# Shaping a minibinder against the cysteine-rich protein YhjQ

We start with a 92-residue minibinder that lays its first helix against a mostly helical surface of YhjQ, a cysteine-rich protein from an unclassified Variovorax. None of these binders has been made or tested; structures and binding effects alike are computed.

Target sequence: MQDAIKACLDCHSMCLRMAMGYCLERGGRHVEQKHLRLMLNCAELCQTSANFMLSDSPLHGRVCLICAEACEACAKSCEQVGDMRECVEECQRCAKSCRTMT

Starting binder: MKKMRVVVESTDSEAAVRQGLRLVLFNPLVSRAKSVELVFEDAKGERVSFNFERVGDDPLFISISNGGSKEEIAEVLKNVRKATATAEELDD

Folding the sequences together gives this model.
């Protein structure tokens, strides 16, 4: 559980920083509405998933499943727009960790 | 439809940037517009703008209308105090 919590907090931080800084600075495809929505959805679910695990919620397994799906979609979008390798890897790692908590 | 303008002010730069982006991305009155201009203004009054324009049913595309470099955008984003989203719809 602690590894999954850390993975979610790290992914939350990465997606939020990238969306609010790196992506805005690069412009173009990095600020396409669909891409930015996926980034922010992923960041929100990662924070929520970590909170549910920290509070020992009986719903944390279901929240983690949704979080894993959001991370996978975000990773695919990051691959598609390019030049986001660290974000892709972080989202994939987080999704894998979340799926172990279902 | 009319021009719509929504303003977020905050002493927390991260909150201002995040809420400004959320206006464009998730607010149904703004995110479905034909075009949206999102302007971030820092504590010194310096501004950067992002234009979101819909082409048919495609996602919005962005051009940076103030011509700022990556470094100039990064500098303003460090200390944002105000985010303004101006949305326009075109109807025949």
């Amino acid at each position: 559980m602690q590894d999954a919590i850390k993975a979610c907090l790290d992914c939350h931080s990465m997606c939020l920083r990238m969306a609010m800084g790196y992506c805005l600075e690069r412009g173009g495809r990095h600020v396409e509405q669909k891409h930015l929505r996926l980034m922010l959805n992923c960041a929100e679910l990662c924070q929520t998933s970590a909170n549910f695990m920290l509070s020992d919620s009986p719903l944390h397994g279901r929240v983690c499943l949704i979080c894993a799906e959001a991370c996978e979609a975000c990773a695919k979008s990051c691959e598609q727009v390019g030049d986001m390798r660290e974000c892709v890897e972080e989202c994939q790692r987080c999704a894998k960790s979340c799926r172990t908590m279902t | 439809m009319k021009k719509m303008r929504v303003v977020v002010e905050s002493t927390d730069s991260e909150a201002a940037v995040r809420q400004g982006l959320r206006l464009v991305l998730f607010n149904p009155l703004v995110s479905r517009a034909k075009s949206v201009e999102l302007v971030f203004e820092d504590a010194k009054g310096e501004r950067v703008s992002f234009n979101f324009e819909r082409v048919g049913d495609d996602p919005l595309f962005i051009s940076i209308s103030n011509g700022g470099s990556k470094e100039e955008i990064a500098e303003v984003l460090k200390n944002v105090r105000k985010a303004t989203a101006t949305a326009e719809e075109l109807d025949d």

Along that helix, binder E14, V17, R18 and L21 gather around target M20. Binder R22 forms a salt bridge with target E44, while binder L25 and F26 cover target R37 and L40. Binder L21, F40, F50 and L77 surround target L24, and the binder's second helix rests against target E25.

We compare each candidate with the reference, the best design so far. Residues belong to the binder unless I call them the target's.

## 1. F26L+K70E

For the binder in complex with the target, F26L+K70E is predicted to reduce affinity. In the reference, F26 covers target R37 and L40, and K70 sits near the similarly positive target R26. Reversing that charge looks attractive, but the candidate has no reliable placement to show what either edit does.

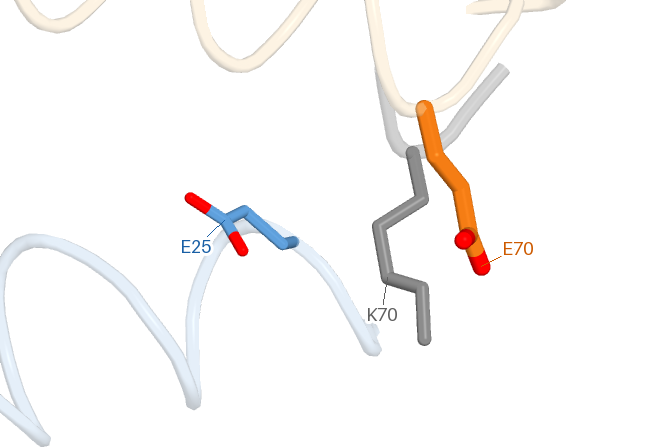
K70E near target E25, laid onto the earlier design's pose, with the old side chain gray, the new one orange and the target blue. Dashes in these pictures mark polar contacts in a single prediction; a bond that most other predictions lack is treated as absent in the text.

## 2. V17I+F50Y

The flag on V17I+F50Y is a predicted affinity gain. I17 keeps valine's contact with target M20. Y50 still lies against target L24, but now also hydrogen-bonds to its backbone and reaches target V31. The added hydroxyl plausibly helps, though we cannot separate the two edits. Both enter the reference.

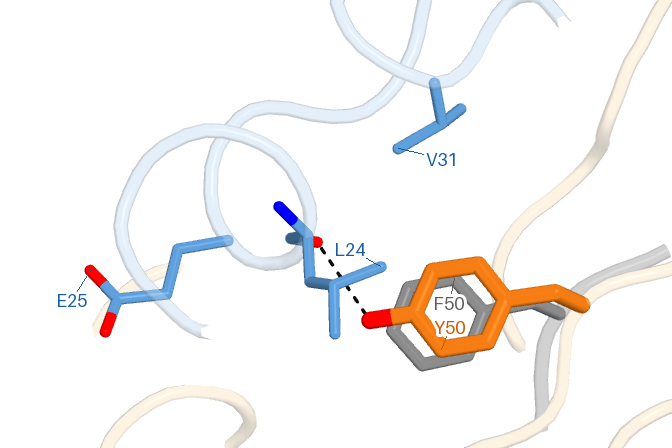
F50Y with target L24, E25 and V31.

## 3. L21M+F26L

Introduced into this binder, L21M+F26L is a large setback for predicted binding. L21 normally spans target M20 and L24, and F26 meets target R37 and L40. Both replacements are hydrophobic, yet no dependable complex emerges, suggesting that shape matters too.

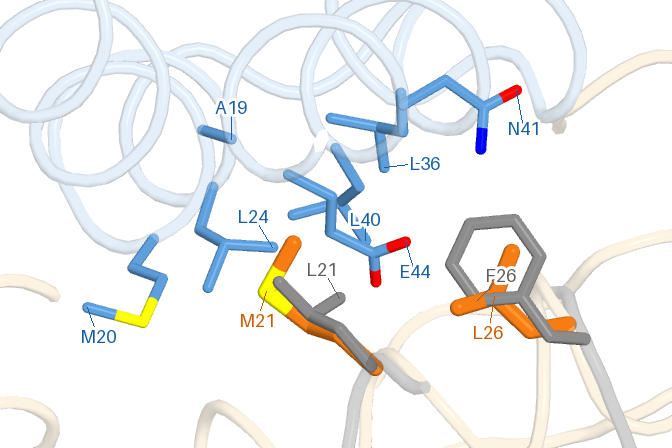
L21M+F26L with target M20, L24, L36 and L40.

## 4. F26Y+A74L

With F26Y+A74L, modelled binding worsens sharply. One edit adds a hydroxyl to the ring beside target R37 and L40; the other enlarges a small side chain against target E25. Either might crowd the interface, but the binder's position is too uncertain to tell.

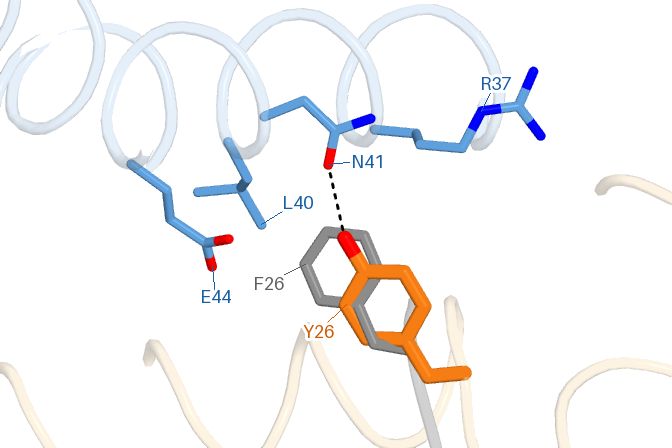
F26Y with target R37, L40, N41 and E44.

## 5. F52W+F61P+I62G

If the binder acquires F52W+F61P+I62G, the complex is expected to be much more stable. Where F52 only grazes target Q33, W52 rests against it and hydrogen-bonds to the backbone of target V31. Tryptophan's larger ring and its NH donor may explain the gain.

Position 61 has no lasting target contact before or after, and G62 gives up isoleucine's faint contact with target E32 and Q33, so any help from these edits may come through loop shape. All three carry forward.

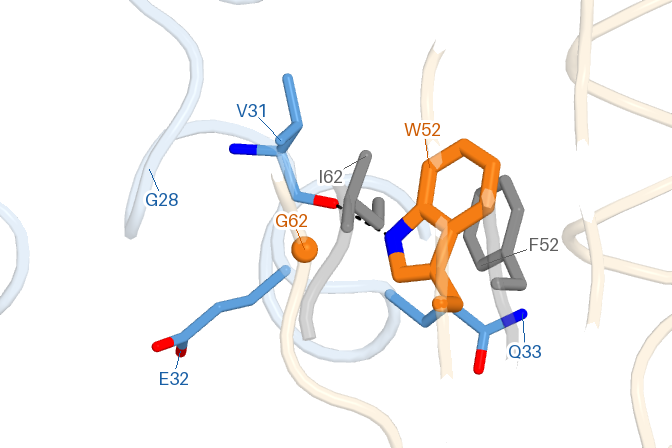
F52W+I62G with target G28, V31, E32 and Q33.

## 6. L21Q+F26L+F40P

In the complex, L21Q+F26L+F40P is computed to reduce affinity greatly. L21 and F40 normally flank target L24, with F26 over target L40. Glutamine brings polarity to a greasy patch, leucine removes a ring, and proline can disrupt a strand. Without a trustworthy bound structure, all three remain suspects.

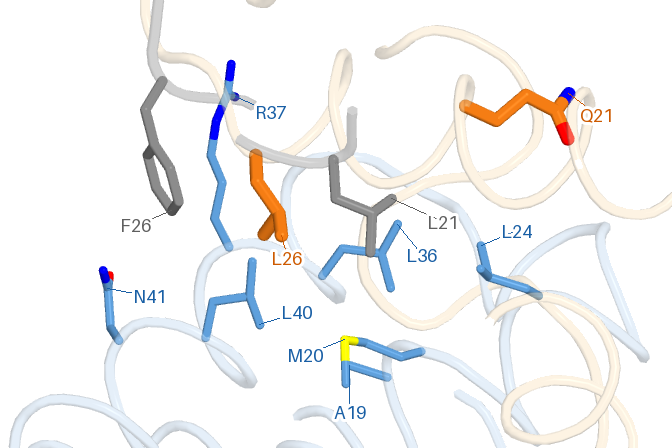
L21Q+F26L laid onto the earlier design's pose, with target M20, L24, R37 and L40.

## 7. L21S+G62H+K70R

The flag on L21S+G62H+K70R is a large predicted affinity loss. S21 keeps target M20 but no longer reaches target L24. F40 also loses target L24, and R18 loses target M20.

There are new contacts: H62 hydrogen-bonds to target E32, L60 meets target K34 and R37, and R70 leans on target R26, still like charge against like. These apparently cannot make up for the lost hydrophobic packing.

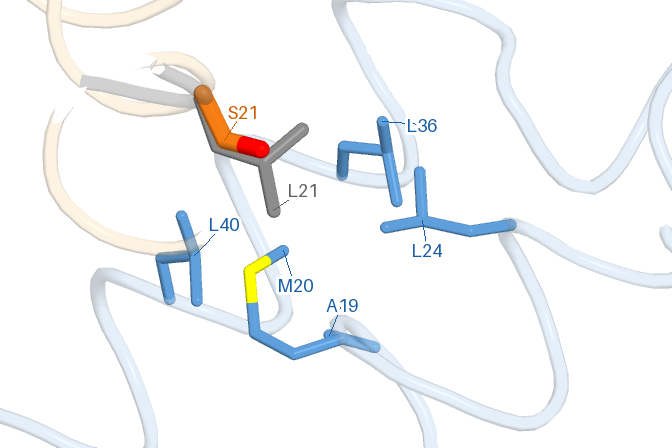
L21S with target A19, M20, L24, L36 and L40.

## 8. K70Y+L77F

Introduced into the reference, K70Y+L77F is a major setback for modelled binding. Y70 removes the like-charge pairing with target R26 and touches target E25. F77 keeps target L24 and also reaches target E25, which A74 now loses. The contacts do not readily explain so large a drop, though two new rings may displace the second helix.

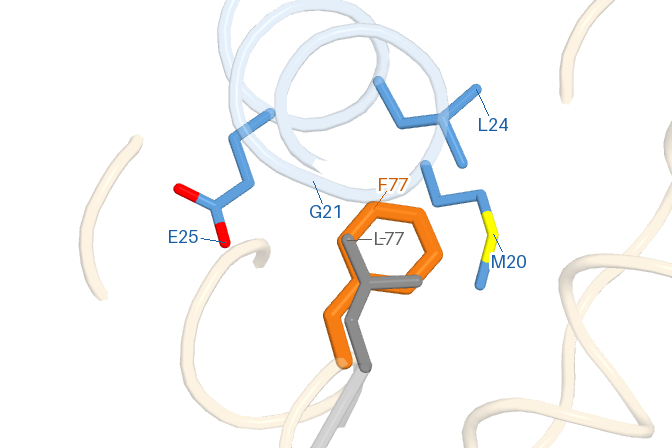
L77F with target M20, G21, L24 and E25.

## 9. F40V+L60A

For F40V+L60A, the prediction is that binding worsens greatly. Both edits shrink side chains that touch the target, F40 at target L24 and L60 at target Q33. Lost packing is a reasonable guess, but no convincing bound arrangement is available to check it.

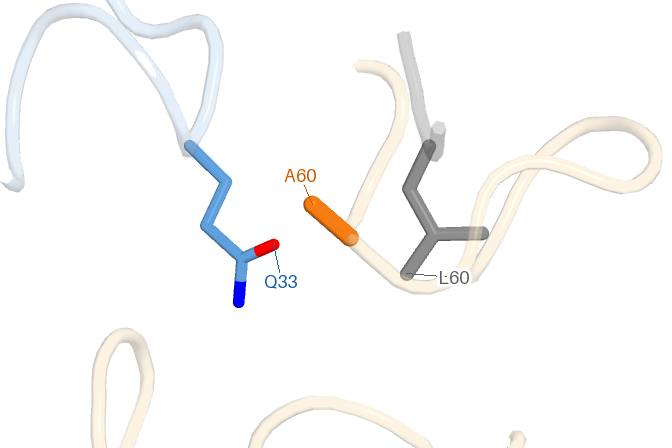
L60A with target Q33.

## 10. I17Y+L25D

Assuming the binder acquires I17Y+L25D, the complex is predicted to be far less stable. L25 normally nestles among target Q33, L36, R37 and L40, where burying aspartate's charge would probably be costly. However, tyrosine also adds bulk beside target M20, and the candidate's placement is unresolved.

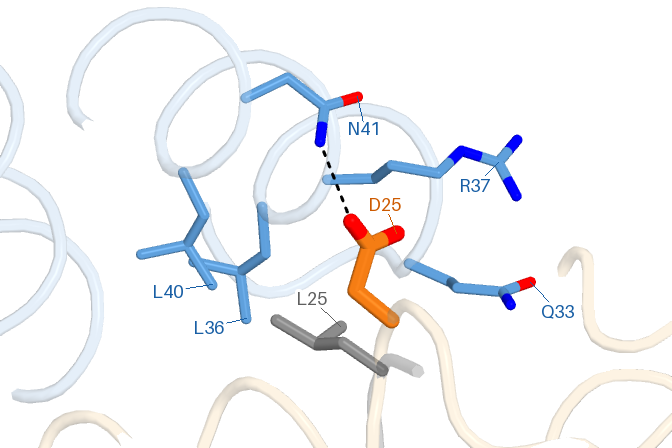
L25D with target Q33, L36, R37, L40 and N41.

## 11. L21M+R22Y

For the bound minibinder, L21M+R22Y is a predicted affinity-reducing change. M21 retains target M20 and L24 and adds target A19 and L36. Y22 lies against target L40, but the salt bridge to target E44 is gone. That charge pair may be worth more than the extra packing, although methionine could carry its own cost.

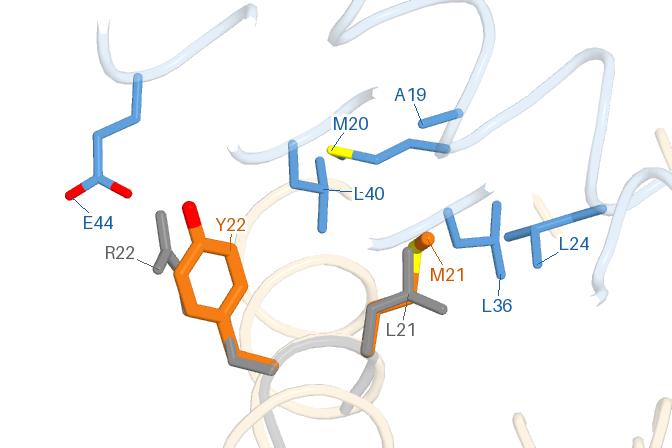
L21M+R22Y with target A19, M20, L24, L36, L40 and E44.

## 12. L25F+F26G+K70E

The flag on L25F+F26G+K70E is a steep computed loss of affinity. Over target R37 and L40, one side chain grows and its neighbour vanishes, while the charge near target R26 flips. Glycine may also loosen the helix. The binder cannot be placed with confidence, so the cause stays open.

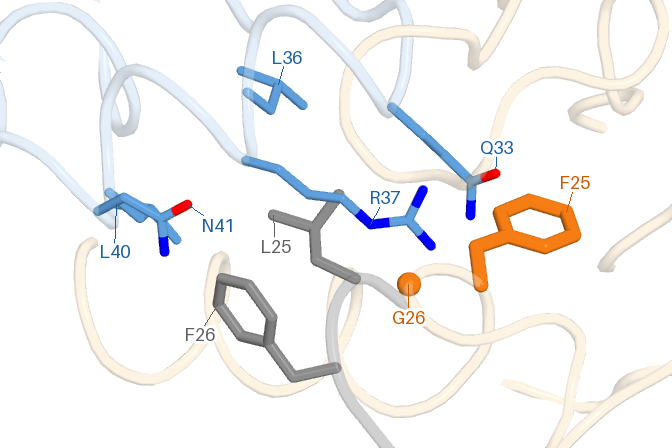
L25F+F26G laid onto the earlier design's pose, with target Q33, L36, R37 and L40.

## 13. S31A+G62Y+L77F

In this binder, S31A+G62Y+L77F is a severe setback for predicted binding. In the reference, S31 has a backbone hydrogen bond with target Q33, G62 makes no persistent contact, and L77 touches target L24. No reliable complex shows what changes. L77F also appears in candidate 8, which raises suspicion without isolating it.

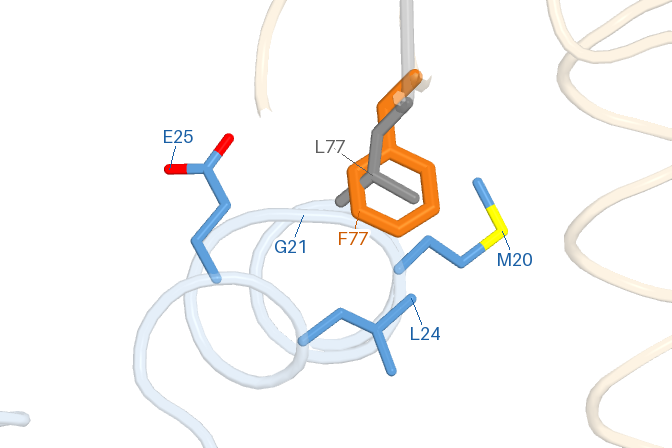
L77F with target M20, G21, L24 and E25.

## 14. E14R+V36I

With E14R+V36I, modelled binding improves. R14 lies against target M20, as glutamate does in the reference. I36 brushes target Q33, where valine has no steady contact, and P61 gains a contact with target E32. These modest shifts suggest a better fit without pointing to one cause. Both edits join the reference.

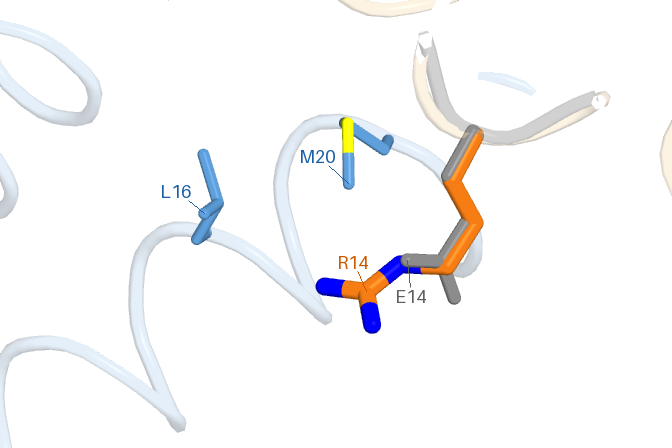
E14R with target L16 and M20.

## 15. F26W+Y50F+W52F

If the binder takes on F26W+Y50F+W52F, the complex is expected to be much less stable. F50 and F52 still touch the target, but cannot hydrogen-bond to the backbone of target L24 and V31. W26 loses phenylalanine's hold on target R37 and L40.

Nearby, L25 loses target L36 and its backbone hydrogen bond with target R37, and S31 loses its bond with target Q33. The result fits a role for the donors at 50 and 52, but F26W could also be responsible.

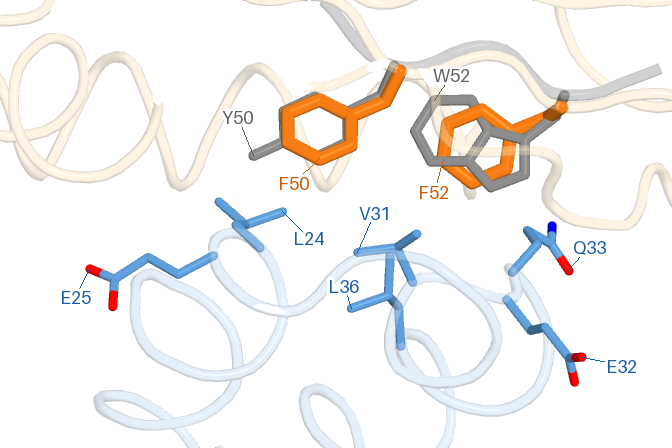
Y50F+W52F with target L24, V31, Q33 and L36.

## 16. V24A+I73T

In complex with the target, V24A+I73T is computed to reduce affinity. V24 has a backbone hydrogen bond with target Q33, which A24 merely grazes. I73 rests on target E25, whereas T73 only skims target L24 and E25. L25 also loses target L40, and S31 its bond with target Q33. The larger side chains may help seat their neighbours.

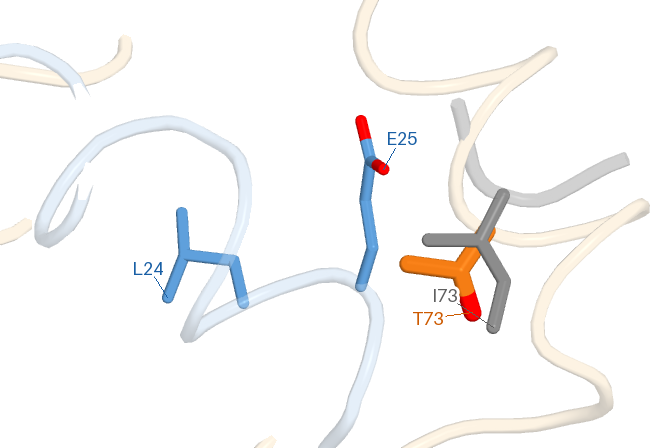
I73T with target L24 and E25.

## 17. I17W+L25Y+S31N

The flag on I17W+L25Y+S31N is a large predicted drop in affinity. Bulky rings replace I17 beside target M20 and L25 beside target L36 and L40. Asparagine replaces a serine that has backbone hydrogen bonds with target Q33 and R37. Crowding is plausible, though the bound geometry remains uncertain.

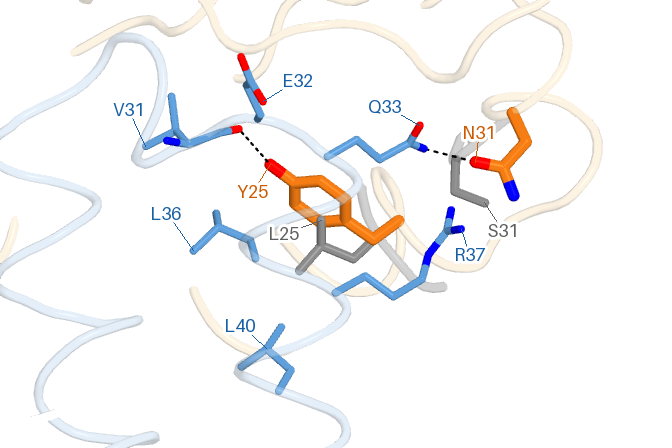
L25Y+S31N with target Q33, L36, R37 and L40.

## 18. L21M+L25G

Introduced into the reference, L21M+L25G is a major setback for predicted binding. M21 extends its contacts to target A19, L36 and L40. G25, however, keeps only a faint touch on target R37, losing leucine's packing and the backbone hydrogen bond. Methionine's wider reach apparently cannot replace what L25 provides.

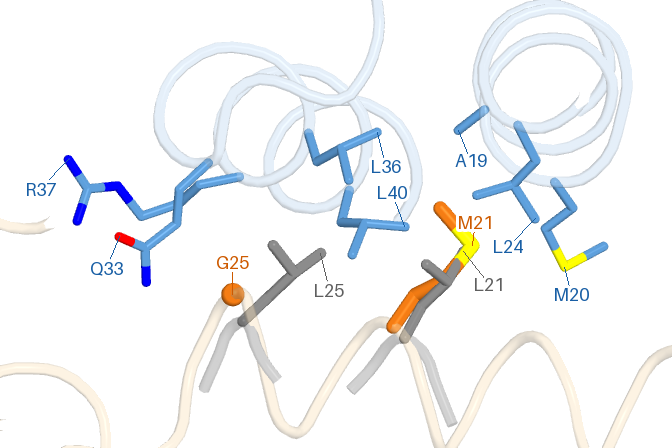
L21M+L25G with target M20, L24, Q33, L36, R37 and L40.

## What this target wants from a binder

The best design is candidate 14, carrying E14R+V17I+V36I+F50Y+F52W+F61P+I62G. Its interface is modelled with confidence, and it is predicted to bind far better than the start.

Final binder: MKKMRVVVESTDSRAAIRQGLRLVLFNPLVSRAKSIELVFEDAKGERVSYNWERVGDDPLPGSISNGGSKEEIAEVLKNVRKATATAEELDD

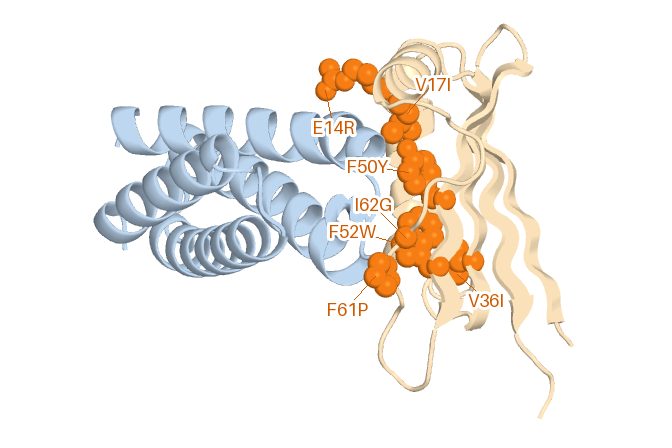
The whole final complex, with the target pale blue, the binder pale orange and side chains that differ from the start as orange spheres.

The predictions favor a hydrophobic face on the first helix: I17 and L21 at target M20, L25 among target Q33, L36, R37 and L40, and phenylalanine at 26. Beside it, positive R22 pairs with target E44. L21, F40, Y50 and L77 enclose target L24, while I73 and A74 meet target E25.

They also favor aromatic side chains that both pack and donate a hydrogen bond, Y50 to the backbone of target L24 and W52 to that of target V31. Backbone hydrogen bonds link V24, L25 and S31 with target Q33 or R37.

Because every candidate combines edits, the cautions apply to combinations. The predictions argue against those that shrink, enlarge or add polarity to L25 and F26, replace L21 or F40, give up the salt bridge, or add bulk at 74 and 77. They favor keeping the hydrophobic centre intact and adding hydrogen bonds to the target's backbone around it.